# Mutating a minibinder against the YedYZ catalytic subunit

The target was the molybdopterin-dependent catalytic subunit of the DMSO/TMAO reductase YedYZ from Paraburkholderia, or possibly one domain of it.

Target sequence: MITCDQLIFIITSEIPGLVHGRDFLAGHPLDAAGNQKEEPFILQWKSTAAREPDVKALIARWPDYESAYAERNARMRRDHLLKQCDWSQGVDVPAALREKYVAYRQALRDVPQQAGFPADITWPQLPEGTAQ

Starting minibinder, 81 residues: METYAEILLEMIVEALDEYEKDQIQNGEKPSKSQLRSILNTFIEQLKAAKEIEDDDYFGYDSDELKTLIEFLEQYKELYSD

Backbone model:
């Protein structure tokens, strides 16, 4: 069973330029606890530039997208982690602290070069004592 | 100044409003179940984004995404039976 986010990823990968909410709406049934009960489906297809896809066929293709989905998520996390330490590169940051973060940030940029990427990632650790 | 969460909320509300208008224009009545499902899809996307942005190493949650998710969960209950 795939999530709605995974279905949206497949749709937007096969039909570049589509935006969930604007061009189509996806959904799935919920159980009484609010958890996903069944496979996702298209509630509404708004786009006139492309035909509505067969959702069953899309879900069947998920194994072809699993690695690409993991890569997108890993790159988003890497970009988020870089943004969270952008402050460390300011002109007023002490040089020793700045230099520790330069190494950390380079290790983040190099994440896609890891042999296990995207399935098995070693995330760089923040420099010690930087939270103080 | 508009926060990231406020911008996302405006986009979600607009998508729901457009869905309701489209259903009415096509002679249909939007169901509570369909509206709830649309909201849940956006909540699921936000939770996936929040999971990516959360970093236990920093000791912080994404407060903007957390607040938006909590608000939409409450709003979704307007479409419960």
């Amino acid at each position: 069973m795939i999530t709605c986010d995974q279905l949206i990823f497949i749709i937007t990968s096969e039909i570049p330029g589509l935006v969930h909410g604007r061009d189509f709406l996806a959904g799935h049934p919920l159980d009484a606890a609010g958890n996903q009960k069944e496979e996702p489906f298209i509630l509404q297809w708004k786009s006139t530039a492309a035909r509505e896809p067969d959702v069953k066929a899309l879900i069947a293709r998920w194994p072809d997208y699993e690695s690409a989905y993991a890569e997108r998520n890993a790159r988003m996390r890497r970009d988020h982690l870089l943004k969270q330490c952008d402050w460390s590169q300011g002109v007023d940051v002490p040089a020793a602290l700045r230099e520790k973060y330069v190494a950390y940030r380079q290790a983040l940029r190099d994440v896609p070069q890891q042999a296990g990427f995207p399935a098995d990632i070693t995330w760089p650790q923040l420099p010690e004592g930087t939270a103080q | 100044m508009e926060t990231y969460a406020e911008i996302l909320l405006e986009m979600i509300v607009e998508a729901l409003d457009e869905y309701e208008k489209d259903q009415i224009q096509n002679g249909e009545k939007p169901s509570k179940s369909q509206l709830r499902s649309i909201l849940n899809t956006f909540i699921e996307q936000l939770k996936a984004a929040k999971e990516i942005e959360d970093d236990d190493y920093f000791g912080y949650d994404s407060d903007e995404l957390k607040t938006l998710i909590e608000f939409l969960e409450q709003y979704k209950e307007l479409y419960s039976d």

The site on the target combined helices, strands and loops. Its helical parts included C4, D5 and I8 near the N-terminus and, further along the chain, N73, M76, R77, H80 and K83. The strands supplied L25, A26, L43 and Q44, among others, while H20, G21, H28, L30 and K46 lay in loops.

All structures and outcomes here were computed by a model rather than measured, and real binding may differ.

## Trial 1: E44→Q

The mutation E44→Q, in the binder's second helix, was a predicted loss against the starting design. It removed a negative charge while keeping the side chain's length. The model could not place either sequence on the target with confidence, so there were no contacts to explain the difference. The starting sequence remained the working design.

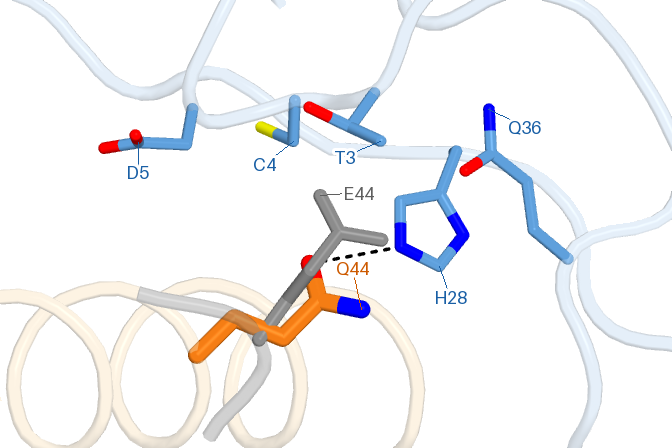
E44→Q with target T3, C4, D5, H28 and Q36; in close-ups the old side chain is gray, the new one orange and the target's residues blue. These views use one predicted model apiece and draw its polar contacts as dashes; some don't hold up in repeat predictions, and the text doesn't count them.

## Trial 2: E53→G

E53→G, in the loop after the binder's second helix, was computed to be favorable. The binder now took up a defined position, with the backbone of G53 hydrogen-bonded to target H80. Glycine allows backbone angles that other residues resist, which may have let the loop fit against the target helix. G53 was carried forward.

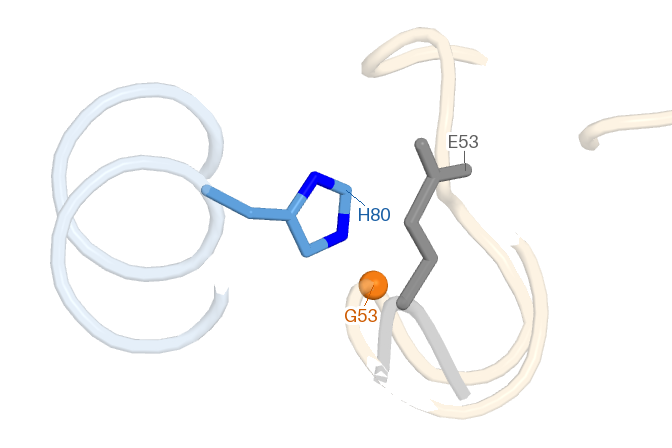
E53→G beside target H80.

## Trial 3: I38→E and F42→L

Together, I38→E and F42→L in helix 2 gave a large predicted loss. In the working design, I38 rested on target L25 and L43, and F42 on target H20, G21 and L25. The variant had no reliable placement. Burying a carboxylate against leucines is costly, and leucine covers less surface than phenylalanine, so either mutation could have been responsible. Neither was kept.

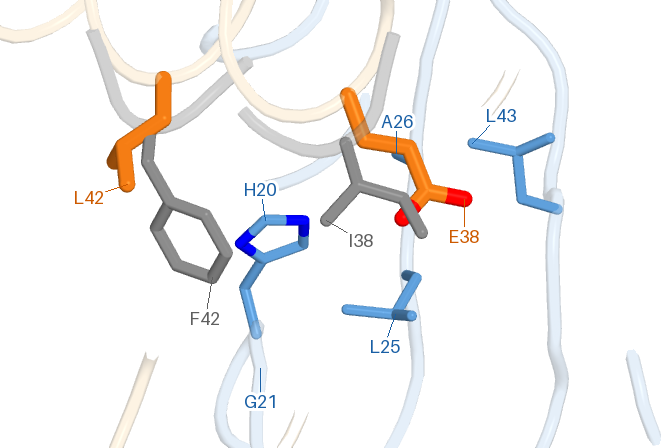
I38→E and F42→L, laid onto the earlier design's pose, with target H20, G21, L25, A26 and L43.

## Trial 4: I52→Y

With I52→Y at the end of helix 2, the binder was less likely to bind, by the model. Isoleucine had touched target N73, M76 and R77; tyrosine kept N73 and M76 but lost R77. Binder Q45 also lost its hydrogen bond and packing with target D5, suggesting that the larger ring shifted the helix. I52 stayed.

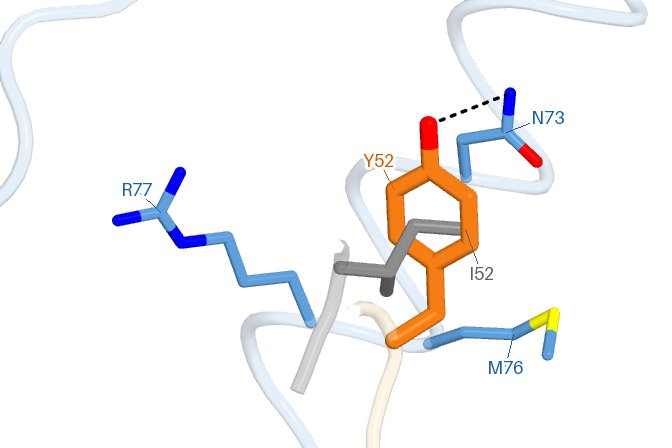
I52→Y with target N73, M76 and R77.

## Trial 5: E44→K and Q45→L

The helix 2 pair E44→K and Q45→L was far inferior by the score and was dropped. Binder E44 had hydrogen-bonded to target H28, and binder Q45 to target D5 and H20. Lysine reversed a charge and leucine removed a hydrogen-bonding amide, after which the model found no convincing complex. Loss of those polar contacts was a plausible cause, though the two effects could not be separated.

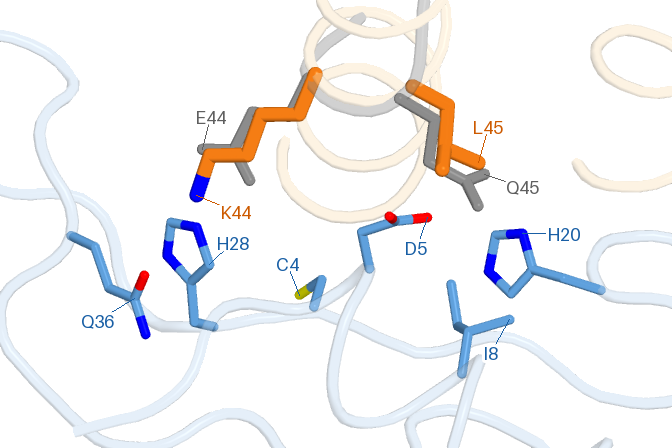
E44→K and Q45→L, overlaid on the earlier design's pose, with target C4, D5, I8, H20 and H28.

## Trial 6: E44→D

On its own, E44→D was computed to be strongly unfavorable. Glutamate had reached target H28, whereas aspartate left the binder's position uncertain. Because the charge was unchanged, the result pointed to geometry: aspartate is one methylene shorter and also suits a helix less well. The working design kept E44.

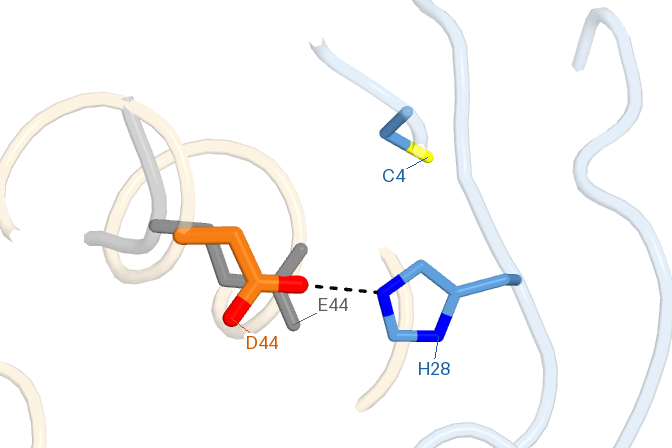
E44→D with target C4 and H28.

## Trial 7: S37→Q and Q45→E

S37→Q and Q45→E, both in helix 2, brought a predicted gain. Binder S37 had hydrogen-bonded to the backbone of target H28, and the longer Q37 lay against that residue instead. Binder E45 kept the hydrogen bond to target H20 and gained packing with target I8 and H20, but traded the bond to target D5 for a close approach of like charges. Binder Q34 lost contact with target L43.

The new packing may have outweighed the repulsion, although neither mutation was tested alone. Both joined G53 in the working design.

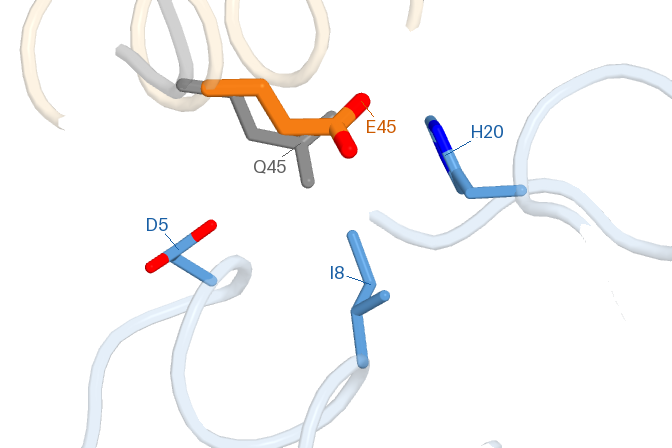
Q45→E with target D5, I8 and H20.

## Trial 8: A15→T and E18→H

In helix 1, A15→T with E18→H made binding much less likely, by the model. Binder A15 had only grazed target G21, L25 and K46, while binder E18 formed a salt bridge with that lysine. The variant could not be placed reliably. Mostly neutral histidine would replace the salt bridge poorly, and branched threonine might crowd the interface edge. Both mutations were discarded.

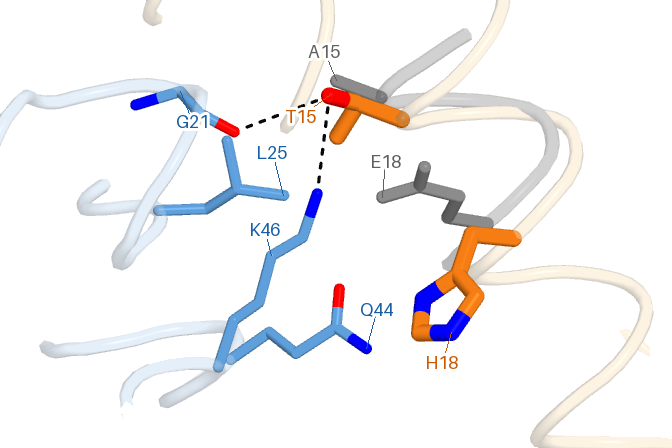
A15→T and E18→H near target G21, L25, Q44 and K46.

## Trial 9: A15→G and E18→D

A15→G and E18→D shortened the same two side chains and produced a large predicted loss. The model no longer settled on a bound arrangement. Aspartate retained the charge but may have fallen short of target K46, while glycine removed alanine's light contacts and could have loosened helix 1. The pair left the cause unresolved, and A15 and E18 stayed.

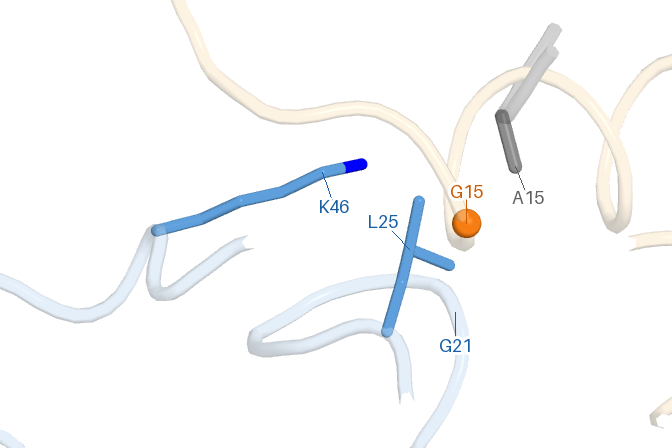
A15→G, laid onto the earlier design's pose, with target G21, L25 and K46.

## Trial 10: E44→D

E44→D, now made alongside Q37 and E45, was again far inferior by the score. Binder E44 had still been hydrogen-bonded to target H28, and shortening it once more left no trustworthy pose. The neighboring changes had evidently not relaxed the preference for glutamate, which was retained.

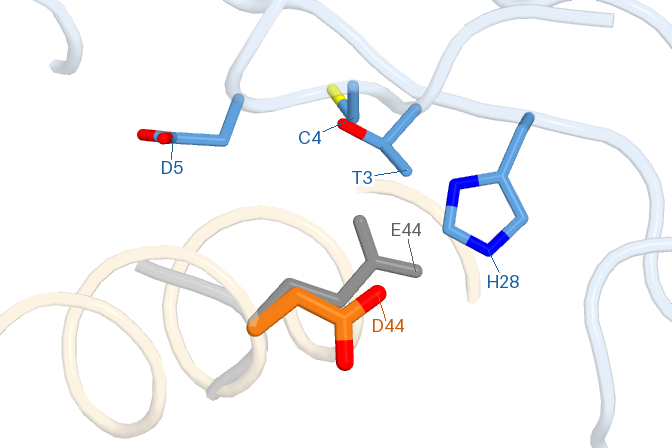
E44→D with target T3, C4, D5 and H28.

## Trial 11: T41→L

T41→L, in the middle of helix 2, was computed to be highly unfavorable. Threonine had nestled against target C4, H20 and A26 and hydrogen-bonded to the A26 backbone. With leucine the binder lacked a dependable placement. The site probably needed a compact side chain with a hydroxyl, and leucine offered neither feature. T41 was kept.

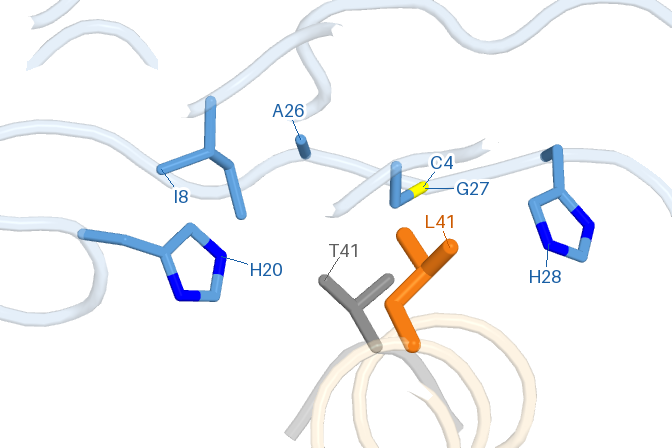
T41→L, superimposed on the earlier design's pose, with target C4, I8, H20, A26, G27 and H28.

## Trial 12: F42→Q

A large predicted loss followed F42→Q in helix 2. The phenyl ring had covered target H20, G21 and L25, and the glutamine variant gave no clear binding mode. A flexible polar amide was probably a poor substitute on a patch formed by a histidine, a glycine and a leucine. The mutation was rejected.

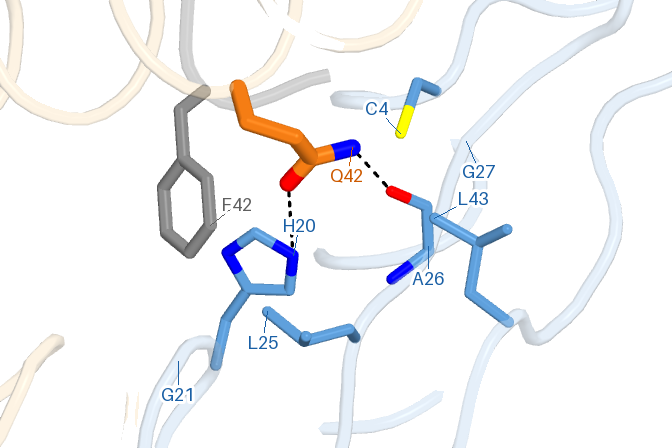
F42→Q among target residues including H20, G21, L25 and L43.

## Trial 13: S31→I

S31→I, in the loop before helix 2, left the design much less likely to bind, by the model. Serine had made no consistent contact with the target, yet the isoleucine variant could not be positioned with confidence. The contacts did not explain this. One possibility was that serine helped shape the loop or start the helix. S31 stayed.

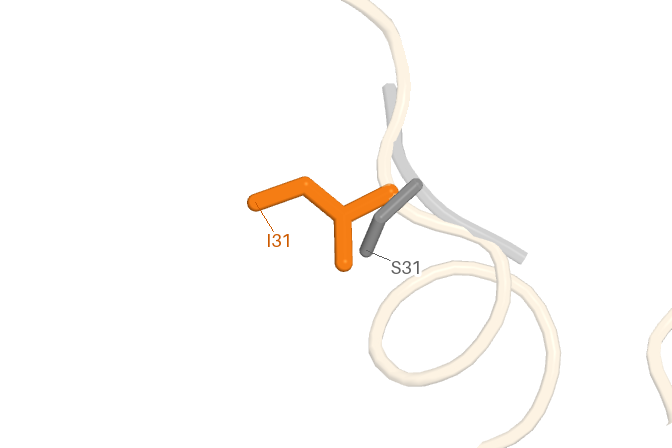
S31→I, with no target residue near enough to be drawn.

## Trial 14: E18→R

The charge reversal E18→R in helix 1 was far inferior by the score. It replaced the salt-bridge partner of target K46 with another positive group, and the predicted complex became uncertain. This single mutation showed that position 18 mattered independently of position 15. Along with the histidine and aspartate variants, it was consistent with a need for both negative charge and reach. E18 was retained.

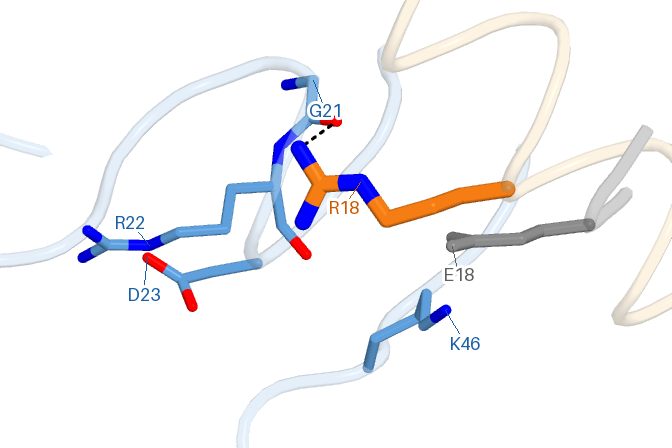
E18→R with target G21, R22, D23 and K46.

## Trial 15: I52→N and D55→Y

Combining I52→N at the end of helix 2 with D55→Y in the following loop was computed to be strongly unfavorable. In this working design, I52 lay against target N73 and M76, and D55 formed a salt bridge with target K83. The variant had no well-defined position. Either the lost hydrophobic surface or the lost charge could have accounted for that, and neither mutation was adopted.

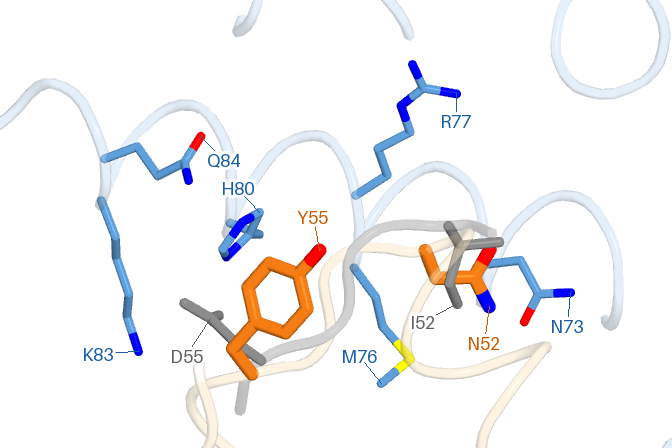
I52→N and D55→Y with target N73, M76, R77, H80, K83 and Q84.

## Trial 16: F42→M

F42→M resulted in a large predicted loss. Methionine kept the position hydrophobic, but the model could no longer place the binder securely over target H20, G21 and L25. Taken with glutamine, and with leucine in the earlier pair, this suggested that the patch favored the broad, flat shape of an aromatic ring. F42 remained.

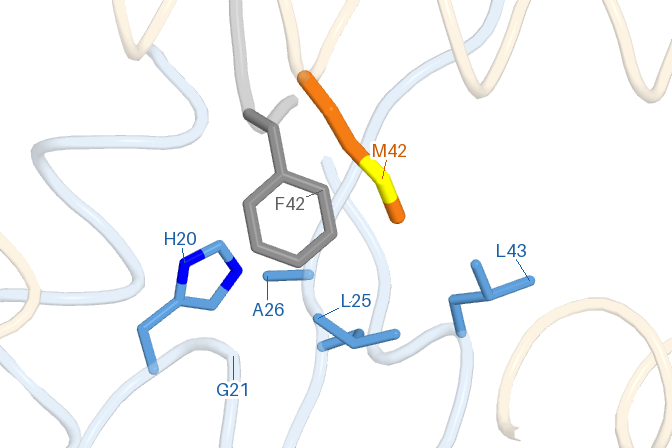
F42→M with target H20, G21, L25, A26 and L43.

## Trial 17: A48→V

A48→V, late in helix 2, delivered a large predicted gain. Alanine had scarcely reached target D5, whereas valine packed against it. The two added methyl groups probably filled a gap at the interface; even a charged residue such as aspartate has carbon atoms to pack against. V48 entered the working design alongside Q37, E45 and G53.

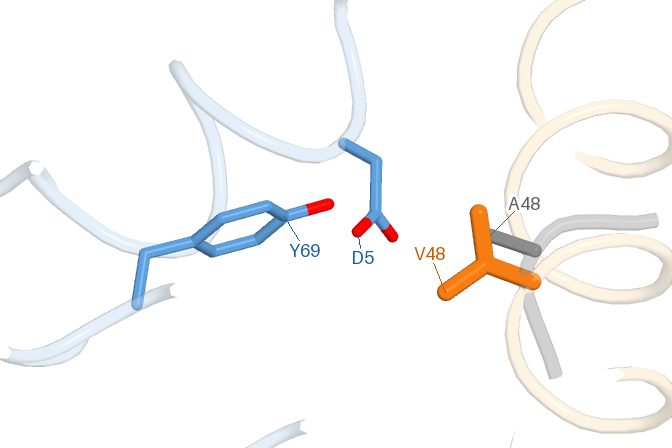
A48→V with target D5 and Y69.

## Trial 18: N40→S

N40→S in helix 2 was inferior by the score. Both asparagine and serine touched target L30, and the variant added contacts from binder Q37 to target L30 and from binder E44 to target D5. The contacts therefore offered no clear reason for the loss, and gaining them did not by itself improve the design. N40 was kept.

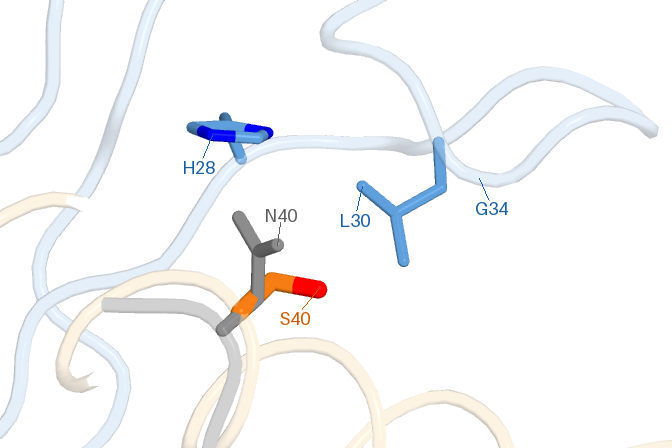
N40→S with target H28, L30 and G34.

## Trial 19: L35→V and N40→S

Pairing L35→V with N40→S in helix 2 was computed to be unfavorable. Binder position 35 had no lasting contact with the target as either residue. Where binder N40 had packed against target L30, S40 only brushed target L30 and G34, although binder Q37 gained contact with L30. Since N40→S had been a predicted loss alone, it may have explained this one too; valine did not rescue it. Neither mutation was kept.

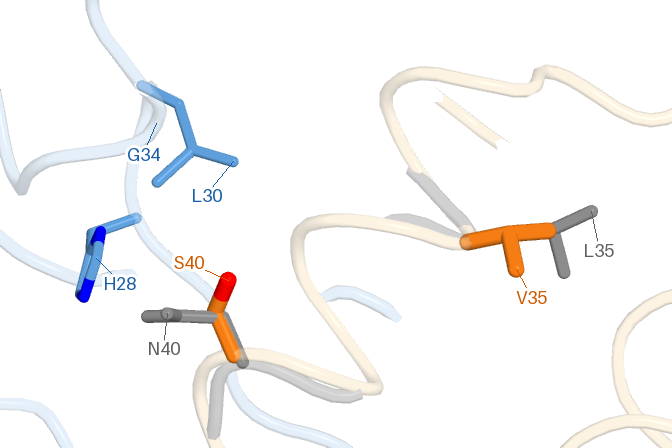
L35→V and N40→S with target H28, L30 and G34.

## The final design

The best design overall came from trial 17. It carried S37→Q, Q45→E, A48→V and E53→G, was far superior to the start by the score, and had a confidently predicted interface.

Final sequence: METYAEILLEMIVEALDEYEKDQIQNGEKPSKSQLRQILNTFIEELKVAKEIGDDDYFGYDSDELKTLIEFLEQYKELYSD

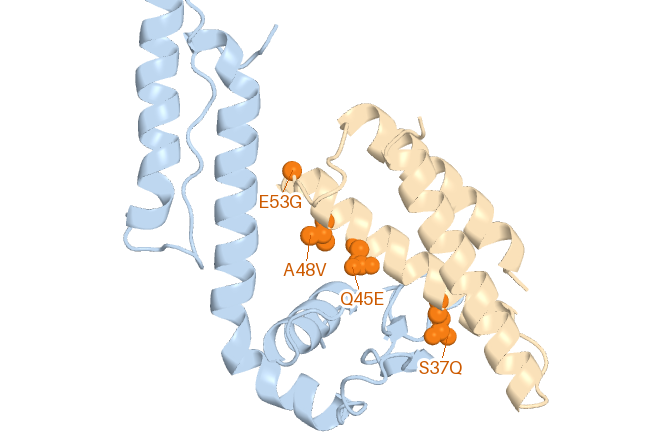
The whole final complex, with the target pale blue, the binder pale orange and the side chains that differ from the start as orange spheres.

## What this target wanted from a binder

The predictions favored an interface carried by binder helix 2. At its center, hydrophobic I38 met target L25 and L43, and aromatic F42 covered target H20, G21 and L25. Compact T41 hydrogen-bonded to the backbone of target A26. Binder position 44 favored glutamate, which in the final model bonded to target H28 and the backbone of target C4. Binder E45 engaged target I8 and H20, and binder Q37 lay on target H28, though their benefit was seen only as a pair. Binder R36 and N40 rested on target L30.

Toward the end of that helix, the model preferred medium-sized, branched hydrophobic residues: V48 against target D5, and I52 against target N73, M76 and R77, with a hydrogen bond between the I52 and R77 backbones. Glycine was favored over glutamate at binder position 53, next to D54, which touched target M76. Salt bridges flanked the helix, from binder E18 to target K46 and from binder D55 to target K83. Binder Y19 added packing against target L25, L43 and Q44.

The predictions argued against shortening binder E44, reversing the charge of E18, removing the ring of F42, or putting leucine at 41, tyrosine at 52 or serine at 40. They also disfavored isoleucine at 31, where serine had made no steady contact. Keeping a residue's charge or hydrophobicity was not enough at positions 44 and 42, where the model appeared to favor a particular length and shape as well.